The target is a glutaredoxin domain-containing protein from Bacillales.

Target sequence: MAQAIVYSSTNCGFCKQLKTYLEEQNISYDERNIDENEAYREELARLGMMSVPLTLIGEKQILGFNPNRIKKALAALEAAE

Starting antibody Fv, numbered sequentially along each chain: VH: QVQLVQSGAEVKKPGASVKVSCKASGYGFLYSWFHWVRQAPGQGLEWIGKIYPKRSFTHFNQKFEDRATLTVDRSTSTVYMELSSLRSEDTAVYYCAKTDPHNNQYWGQGTTVTVSS VL: DIQMTQSPSSLSASVGDRVTITCRTSGNEDVYIAWYQQKPGKAPKLLIYNTDYLADAVPSRFSGSGSGTDYTLTISSLQPEDFATYYCQHYDGSSSTFGGGTKVEIK

Backbone model:
């Protein structure tokens, strides 16, 4: 199972920065590009969120490119395991 | 390109209801959140709620949850906000706003609702 | 529900001044903050979203920062067109709250 789910879009600079960061940190992720699949837009909307990128780690939802919040969420997930 | 046009000014008596429309033109109607925000004279902004037209998902400020209803007419690309049991303190300019996944925002021109006895 | 305390409620400053407006939240965790500018008779205009991301076409003299319970909007060199009222906004997937506003007057 991937450590994170990432909602992204094709022309999204922060999405590129986020993916680069996750790959450099060896954090596994499943990318859900909302421009490639309408169902991913609905998934995002069910969370009440609008903006990309959005990273899901455990129960945490991290909006935008925010390495500090990603690290916190991963630490919390590891502690709950 | 994207434009939001709201219905005209309303004058209501206490206890009545008001329904404000917000017609969108341009792209992105179904897959955008539409927000409703009001501003009483000389006061700050107050968030009322939001609706996602594709599925009619709604969220409300707890203050308005019992009195506000958000609906959509997909065939005319129009969202509606209805506020019931009006009081004088509901006198305000009511705005609709649309946001997309890339954080572009579009605002309607505002609708003045006056509640007076 | 998160409560938002915005300060100051008003301020006067000269063209060229550095202006800082703050919002404090009632919670203990980081939140998502947007900042808006509103001129009389107009709808609000988004300046900053997600705490520190500059909205399109907004001058780079505007910046946002903050974490935890304290968030700021900074105007690095105030211009005559920056006379307006500014609002912070907290938001999450289900709710949103605006701060009380800060009226910026040019001295």
């Amino acid at each position: 199972m991937a450590q994170a789910i990432v909602y992204s879009s094709t022309n999204c600079g922060f999405c590129k920065q986020l993916k680069t960061y996750l790959e450099e940190q060896n954090i596994s992720y499943d990318e859900r590009n909302i421009d490639e699949n309408e169902a991913y837009r609905e998934e995002l909307a069910r969370l009440g969120m609008m903006s990309v990128p959005l990273t899901l780690i455990g129960e945490k939802q991290i909006l935008g490119f925010n390495p500090n919040r990603i690290k916190k969420a991963l630490a919390a997930l590891e502690a709950a395991e | 390109q994207v434009q939001l046009v709201q219905s005209g000014a309303e004058v209501k008596k206490p206890g009545a209801s008001v329904k404000v429309s917000c017609k969108a033109s341009g792209y992105g109607f179904l897959y955008s959140w539409f927000h409703w925000v009001r501003q009483a004279p000389g006061q700050g902004l107050e968030w009322i709620g939001k609706i996602y037209p594709k599925r009619s998902f709604t969220h409300f400020n707890q203050k308005f949850e019992d009195r506000a209803t958000l609906t959509v007419d997909r065939s005319t690309s129009t969202v509606y906000m209805e506020l019931s049991s009006l009081r004088s303190e509901d006198t305000a300019v009511y705005y609709c706003a649309k946001t997309d996944p890339h954080n572009n925002q579009y605002w309607g021109q505002g609708t003045t609702v006056t509640v007076s006895s | 529900d998160i409560q938002m305390t915005q300060s100051p409620s008003s301020l006067s400053a000269s063209v060229g001044d550095r202006v800082t407006i703050t919002c404090r939240t009632s919670g203990n965790e980081d939140v998502y903050i947007a900042w808006y500018q509103q001129k009389p008779g107009k709808a609000p205009k988004l300046l900053i979203y997600n705490t520190d991301y500059l909205a399109d076409a907004v001058p780079s003299r505007f910046s946002g920062s903050g974490s935890g319970t304290d968030y700021t909007l900074t105007i690095s060199s105030l211009q005559p067109e920056d006379f307006a009222t500014y609002y912070c906004q907290h938001y999450d997937g289900s709710s949103s709250t605006f701060g009380g506003g800060t009226k910026v007057e040019i001295k």

All structures and binding effects described here are computed predictions, and none has been measured experimentally.

## Candidate 1: VH P101A

VH Pro101, in CDR-H3, rests against target Ile34 and forms a backbone-to-backbone hydrogen bond with target Val52. The P101A variant is set against the starting design, and its predicted binding to the target is indistinguishable.

Alanine keeps the hydrogen bond and leans on target Met50 instead of Ile34, while VL Asn50 stops packing against target Leu63. A bond between backbones needs no particular side chain, which may explain the tolerance. The starting design remains the current lead.

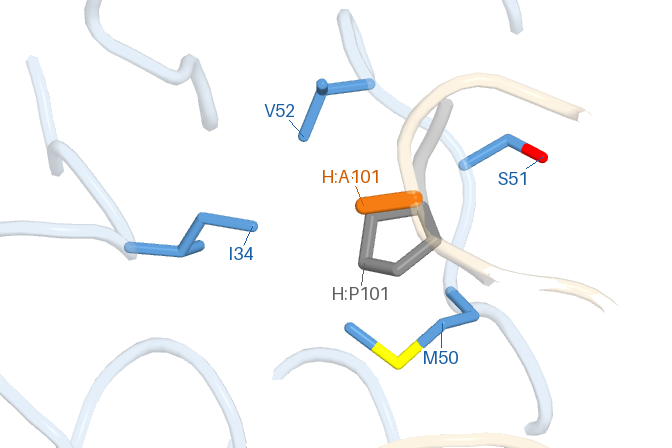
VH P101A near target Ile34, Met50 and Val52, with the old side chain in gray, the new one in orange and target residues in blue. Only one of the repeated predictions is pictured each time, with dashes for its possible hydrogen bonds; a bond that most other predictions lack is treated as absent in the text.

## Candidate 2: VL V31M

VL Val31, in CDR-L1, hydrogen-bonds through its backbone to target Arg69. Binding-wise, the V31M variant is predicted to be unchanged.

Methionine preserves that bond. Around it, VL Asp30 trades its salt bridges with target Arg69 and Lys72 for one with Lys60, and the VL Glu29 backbone reaches Arg69. The longer side chain makes no contact of its own, and the shifts nearby seem to cancel out. The replacement is not kept.

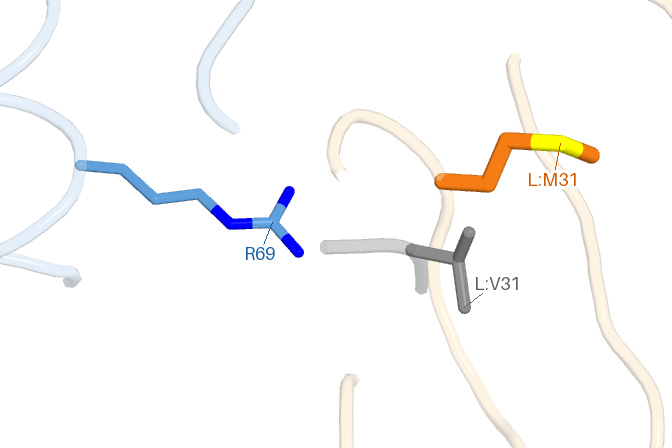
VL V31M beside target Arg69.

## Candidate 3: VL N50G

VL Asn50, in CDR-L2, lies against Leu63 on a target strand and hydrogen-bonds to its backbone. If you make N50G in this binder, predicted binding to the target goes down.

Glycine hardly reaches Leu63, and VH Trp33 also loses its hydrogen bond to the target Met49 backbone. Giving up both the packing and the polar contact at Leu63 probably accounts for the drop, and glycine may also loosen the loop. Asparagine stays.

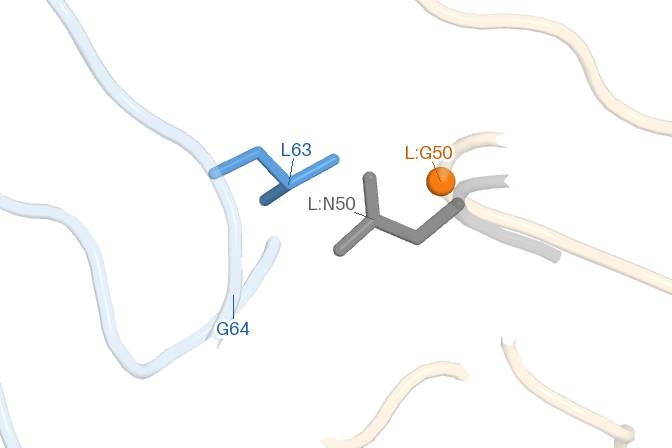
VL N50G beside target Leu63 and Gly64.

## Candidate 4: VH P101I/VL G93N

VH Pro101 contacts target Ile34 and Val52, while VL Gly93, in CDR-L3, only grazes target Leu47, Gly48 and Met49. The P101I/G93N variant is compared with the current lead, and its modelled binding is about the same.

Isoleucine keeps the backbone bond and spreads over target Ile34, Leu44, Met50, Ser51 and Val52. Asparagine settles on target Gly48 and Met49 and hydrogen-bonds to the Leu47 backbone, but VL Tyr91 comes away from target Leu63. A larger contact area evidently need not bring a gain, although one replacement could be masking the other. Neither is kept.

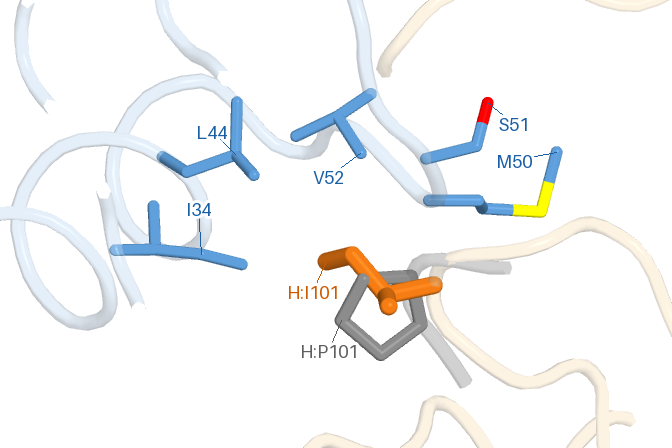
VH P101I among target Ile34, Leu44, Met50, Ser51 and Val52.

## Candidate 5: VL G93T

This candidate changes only VL Gly93, with its faint contact to the target loop around Gly48. Binding-wise, the G93T variant is predicted to be impaired.

Threonine packs against target Gly48 and Met49 but lacks the hydrogen bond that asparagine makes. Elsewhere, VL Asp30 loses its salt bridge to target Lys72, and VL Asn50 its hydrogen bond to Leu63. A side chain branched so close to the backbone may fit this loop position less well than glycine or asparagine. Glycine is retained.

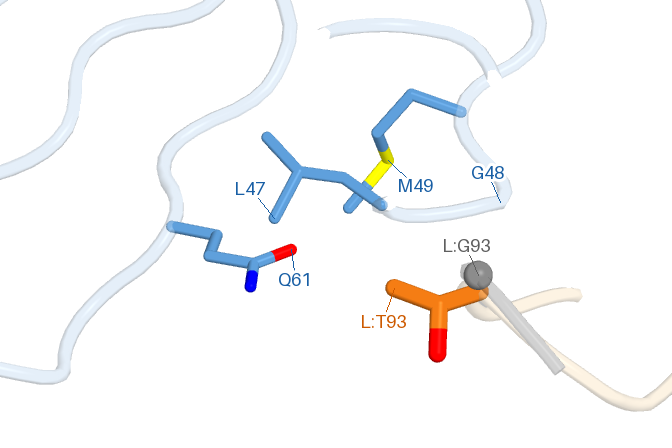
VL G93T near target Leu47, Gly48, Met49 and Gln61.

## Candidate 6: VL T51D

VL Thr51, in CDR-L2, has no lasting contact with the target. If you make T51D in this binder, binding is predicted to go up.

Aspartate forms a salt bridge with Arg69 on a target helix. VL Asp30 leaves Arg69 and pairs with target Lys60, while VL Asn50 gives up its hydrogen bond to Leu63. The gain likely comes from putting a negative charge at an unused position, so that Arg69 and Lys60 each have an acidic partner. This candidate becomes the current lead.

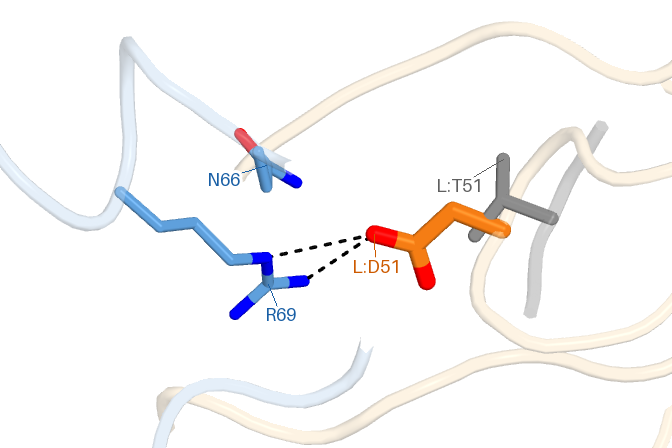
VL T51D near target Asn66 and Arg69.

## Candidate 7: VH Y52D/VL D30L

VH Tyr52, in CDR-H2, covers target Ala45, and VL Asp30 now forms a salt bridge with target Lys60. Set against the current lead, the Y52D/D30L variant is far inferior in predicted binding.

Aspartate scarcely reaches target Ala45 or Met50, and leucine touches Lys60 without balancing its charge. VH Tyr31 loses hold of target Glu38, and VH Arg55 moves its salt bridge from target Glu42 to Glu38. Losing an aromatic cover and losing a charge pair could each be costly, and their shares cannot be separated. Both replacements are dropped.

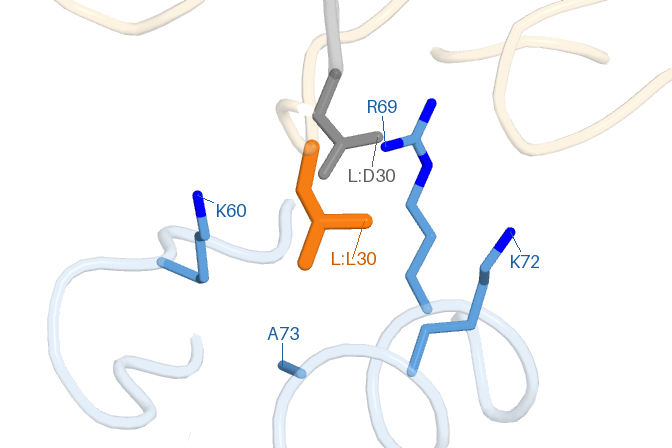
VL D30L with target Lys60, Arg69, Lys72 and Ala73.

## Candidate 8: VL Y49R

VL Tyr49 is a framework residue that just brushes target Phe14. Binding-wise, the Y49R variant is expected to be impaired.

Arginine finds no steady partner on the target, and the contacts do not explain the decline. One possibility is that the tyrosine ring supports the neighboring binding loops. The current lead is unchanged.

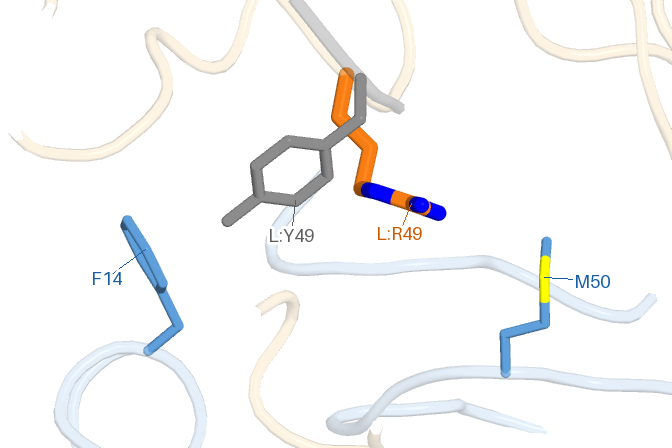
VL Y49R with target Phe14 and Met50.

## Candidate 9: VH Y31D

VH Tyr31, in CDR-H1, lies against Glu38 and Arg41 on a target helix and hydrogen-bonds to Glu38. If you make Y31D in this binder, computed binding stays put.

Aspartate keeps contact only with Arg41. VH Tyr52 and VH Pro101 take over from VH Thr99 against target Met50, and VL Tyr71 gains a hydrogen bond to target Arg69. A negative charge near Arg41 may make up for the lost Glu38 contacts. The current lead keeps its tyrosine.

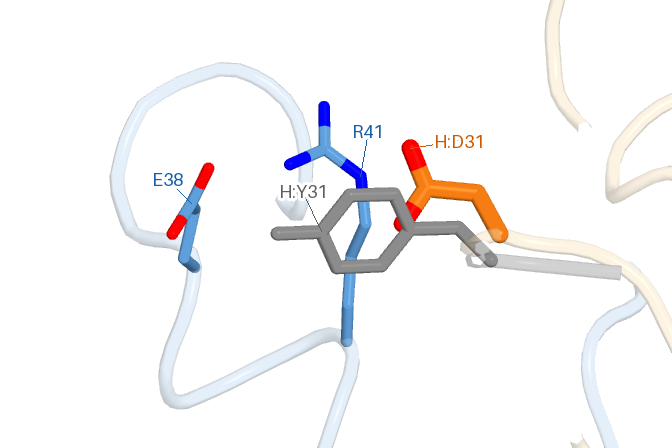
VH Y31D beside target Glu38 and Arg41.

## Candidate 10: VH R55Q

VH Arg55, in CDR-H2, packs against target Glu42 and forms a salt bridge with it, but also sits near the like charge of target Arg46. Beside the current lead, the R55Q variant is indistinguishable in predicted binding.

Glutamine still lies against Glu42. It removes an attraction and a repulsion together, and the two plausibly offset each other. The replacement is not carried forward.

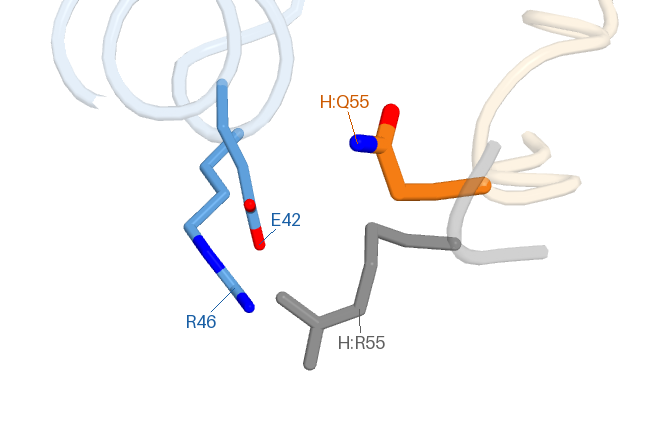
VH R55Q with target Glu42 and Arg46.

## Candidate 11: VH Y52Q/VL Y32R

VH Tyr52 rests on target Ala45. VL Tyr32, in CDR-L1, packs against target Ile62, Leu63 and Arg69 and hydrogen-bonds to the backbone of Gln61 and Leu63. Binding-wise, the Y52Q/Y32R variant is predicted to be severely impaired.

Glutamine only skims Ala45. Arginine still reaches Leu63 and Arg69, but it loses Gln61 and Ile62 and brings a positive charge close to Arg69. That repulsion and the loss of both rings are likely causes, though the damage cannot be assigned to either replacement alone. Both tyrosines stay.

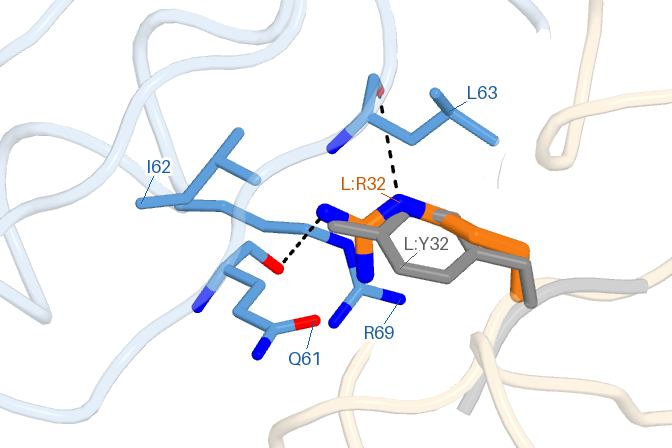
VL Y32R near target Gln61, Ile62, Leu63 and Arg69.

## Candidate 12: VH Y31D/F57W

VH Tyr31 contacts target Glu38 and Arg41, and VH Phe57, in CDR-H2, lies over Ala45 and Arg46 of the same helix. If you make Y31D/F57W in this binder, predicted binding goes up.

Aspartate again touches Arg41, while tryptophan covers Ala45 and Arg46 and extends to target Glu42. VH Trp33 shifts its hydrogen bond from the backbone of target Met49 to that of Ala45. Because Y31D alone makes little difference to the same lead, the broader ring probably supplies the gain, though the two may cooperate. Both replacements enter the current lead.

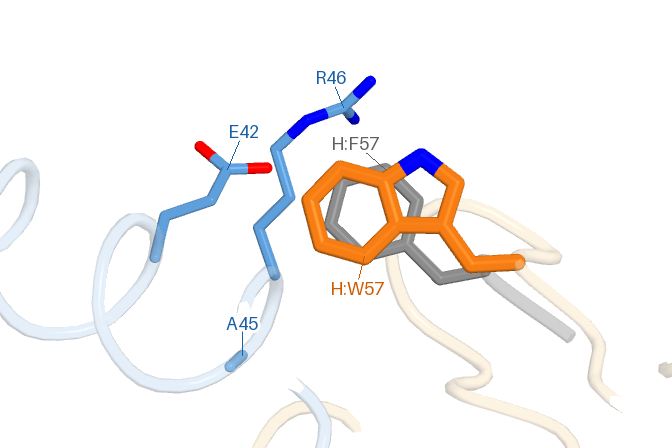
VH F57W with target Glu42, Ala45 and Arg46.

## Candidate 13: VL Y53H

VL Tyr53, in CDR-L2, packs against target Phe14, Gly64 and Phe65 and hydrogen-bonds to the Phe65 backbone. The Y53H variant is weighed against the current lead, and its modelled binding is superior.

Histidine keeps all of these contacts, so they do not account for the gain. Elsewhere, VL Asp51 adds a hydrogen bond to target Asn66, and VH Lys54 forms a salt bridge with target Glu42. The smaller ring may let the antibody settle more closely. Y53H joins the current lead.

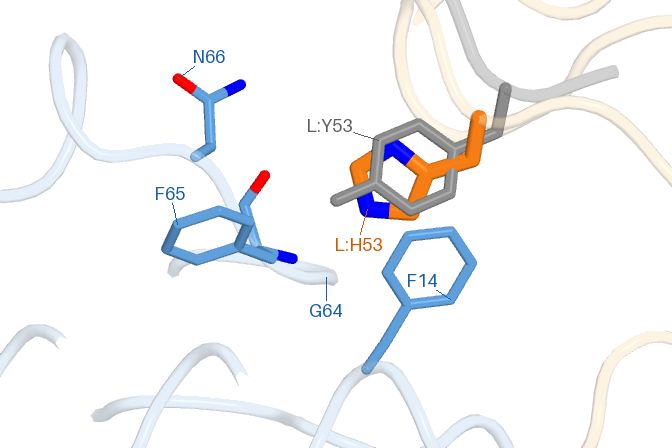
VL Y53H near target Phe14, Gly64, Phe65 and Asn66.

## Candidate 14: VH P101Y/VL E29D

VH Pro101 now touches target Ile34 and Met50 and keeps its backbone bond to Val52. VL Glu29, in CDR-L1, forms a salt bridge with target Lys72 and bonds to Arg69 through its backbone. Binding-wise, the P101Y/E29D variant is predicted to be unchanged.

Tyrosine adds contact with target Arg41 and Leu44, and aspartate adds packing against Lys72. The hydrogen bonds and the salt bridge all survive, and they may matter more here than side-chain size. Neither replacement is kept.

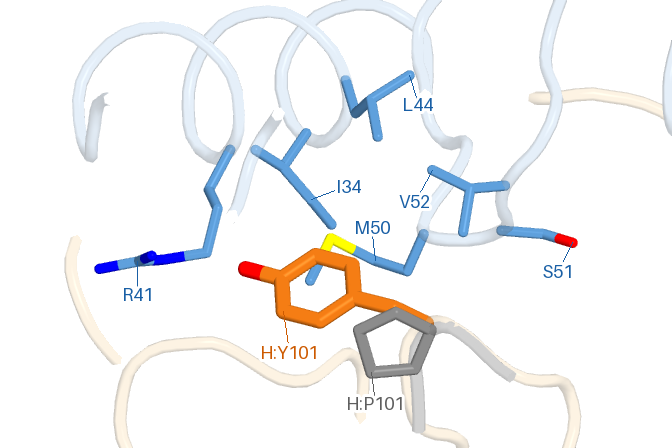
VH P101Y among target Ile34, Arg41, Leu44, Met50 and Val52.

## Candidate 15: VH Y52R/H102G

VH Tyr52 sits on target Ala45, and VH His102, in CDR-H3, hydrogen-bonds to target Ser9. If you make Y52R/H102G in this binder, computed binding goes down.

Arginine maintains contact with Ala45 and forms a salt bridge with target Glu42, while glycine loses Ser9. VH Arg55 no longer packs against Glu42, and VH Asp31 ends up near that like charge. Since VH Lys54 and VH Arg55 already pair with Glu42, another positive charge may offer too little to repay the lost ring and hydrogen bond. Either replacement could be responsible, and neither is kept.

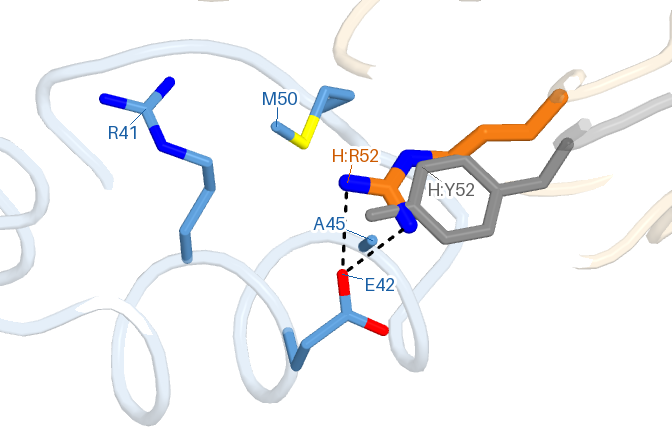
VH Y52R near target Arg41, Glu42, Ala45 and Met50.

## What the predictions favor

The best design is candidate 13, which carries VH Y31D/F57W and VL T51D/Y53H. Its interface is modelled with confidence, and it is predicted to bind far better than the starting design.

Final sequence: VH: QVQLVQSGAEVKKPGASVKVSCKASGYGFLDSWFHWVRQAPGQGLEWIGKIYPKRSWTHFNQKFEDRATLTVDRSTSTVYMELSSLRSEDTAVYYCAKTDPHNNQYWGQGTTVTVSS VL: DIQMTQSPSSLSASVGDRVTITCRTSGNEDVYIAWYQQKPGKAPKLLIYNDDHLADAVPSRFSGSGSGTDYTLTISSLQPEDFATYYCQHYDGSSSTFGGGTKVEIK

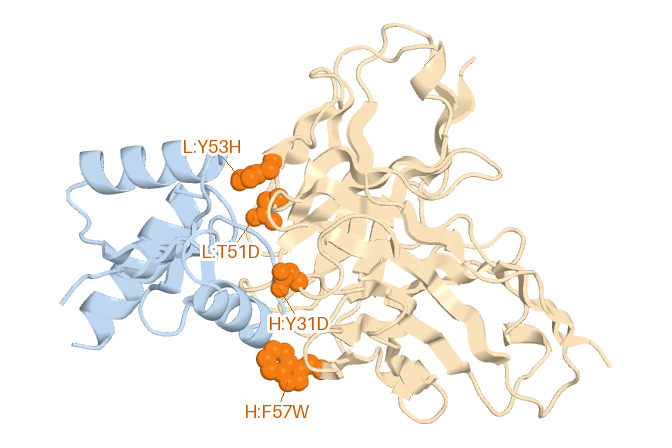
The whole final complex, with the target in pale blue, the binder in pale orange and the side chains that differ from the start as orange spheres.

On the target's basic side, the predictions favor acidic partners: VL Asp51 for Arg69, VL Asp30 for Lys60, and an acid at VL 29 for Lys72. Along the target stretch from Gln61 to Phe65, they favor side chains that combine packing with hydrogen bonding to the backbone, with tyrosine at VL 32 and histidine at VL 53. VL Asn50 should stay in contact with target Leu63.

The target helix around Ala45 suits aromatic cover from VH Trp57 and VH Tyr52. Every candidate that replaces this tyrosine fares worse, although each carries a second change. In the final model, VH Asp31 pairs with target Arg41, and VH Lys54 with Glu38 and Glu42. VH Trp33 covers target Gly48 and Met50, and VH His102 bonds to Ser9. VH 101 appears to accept small or large side chains while its backbone holds target Val52.

The models argue against glycine at VL 50, threonine at VL 93 and arginine at VL 49, and less directly against a positive charge beside target Arg69 or the loss of the acid facing Lys60. Added bulk alone is not enough: the predictions favor matched charges and well-placed rings that leave the core of the interface intact.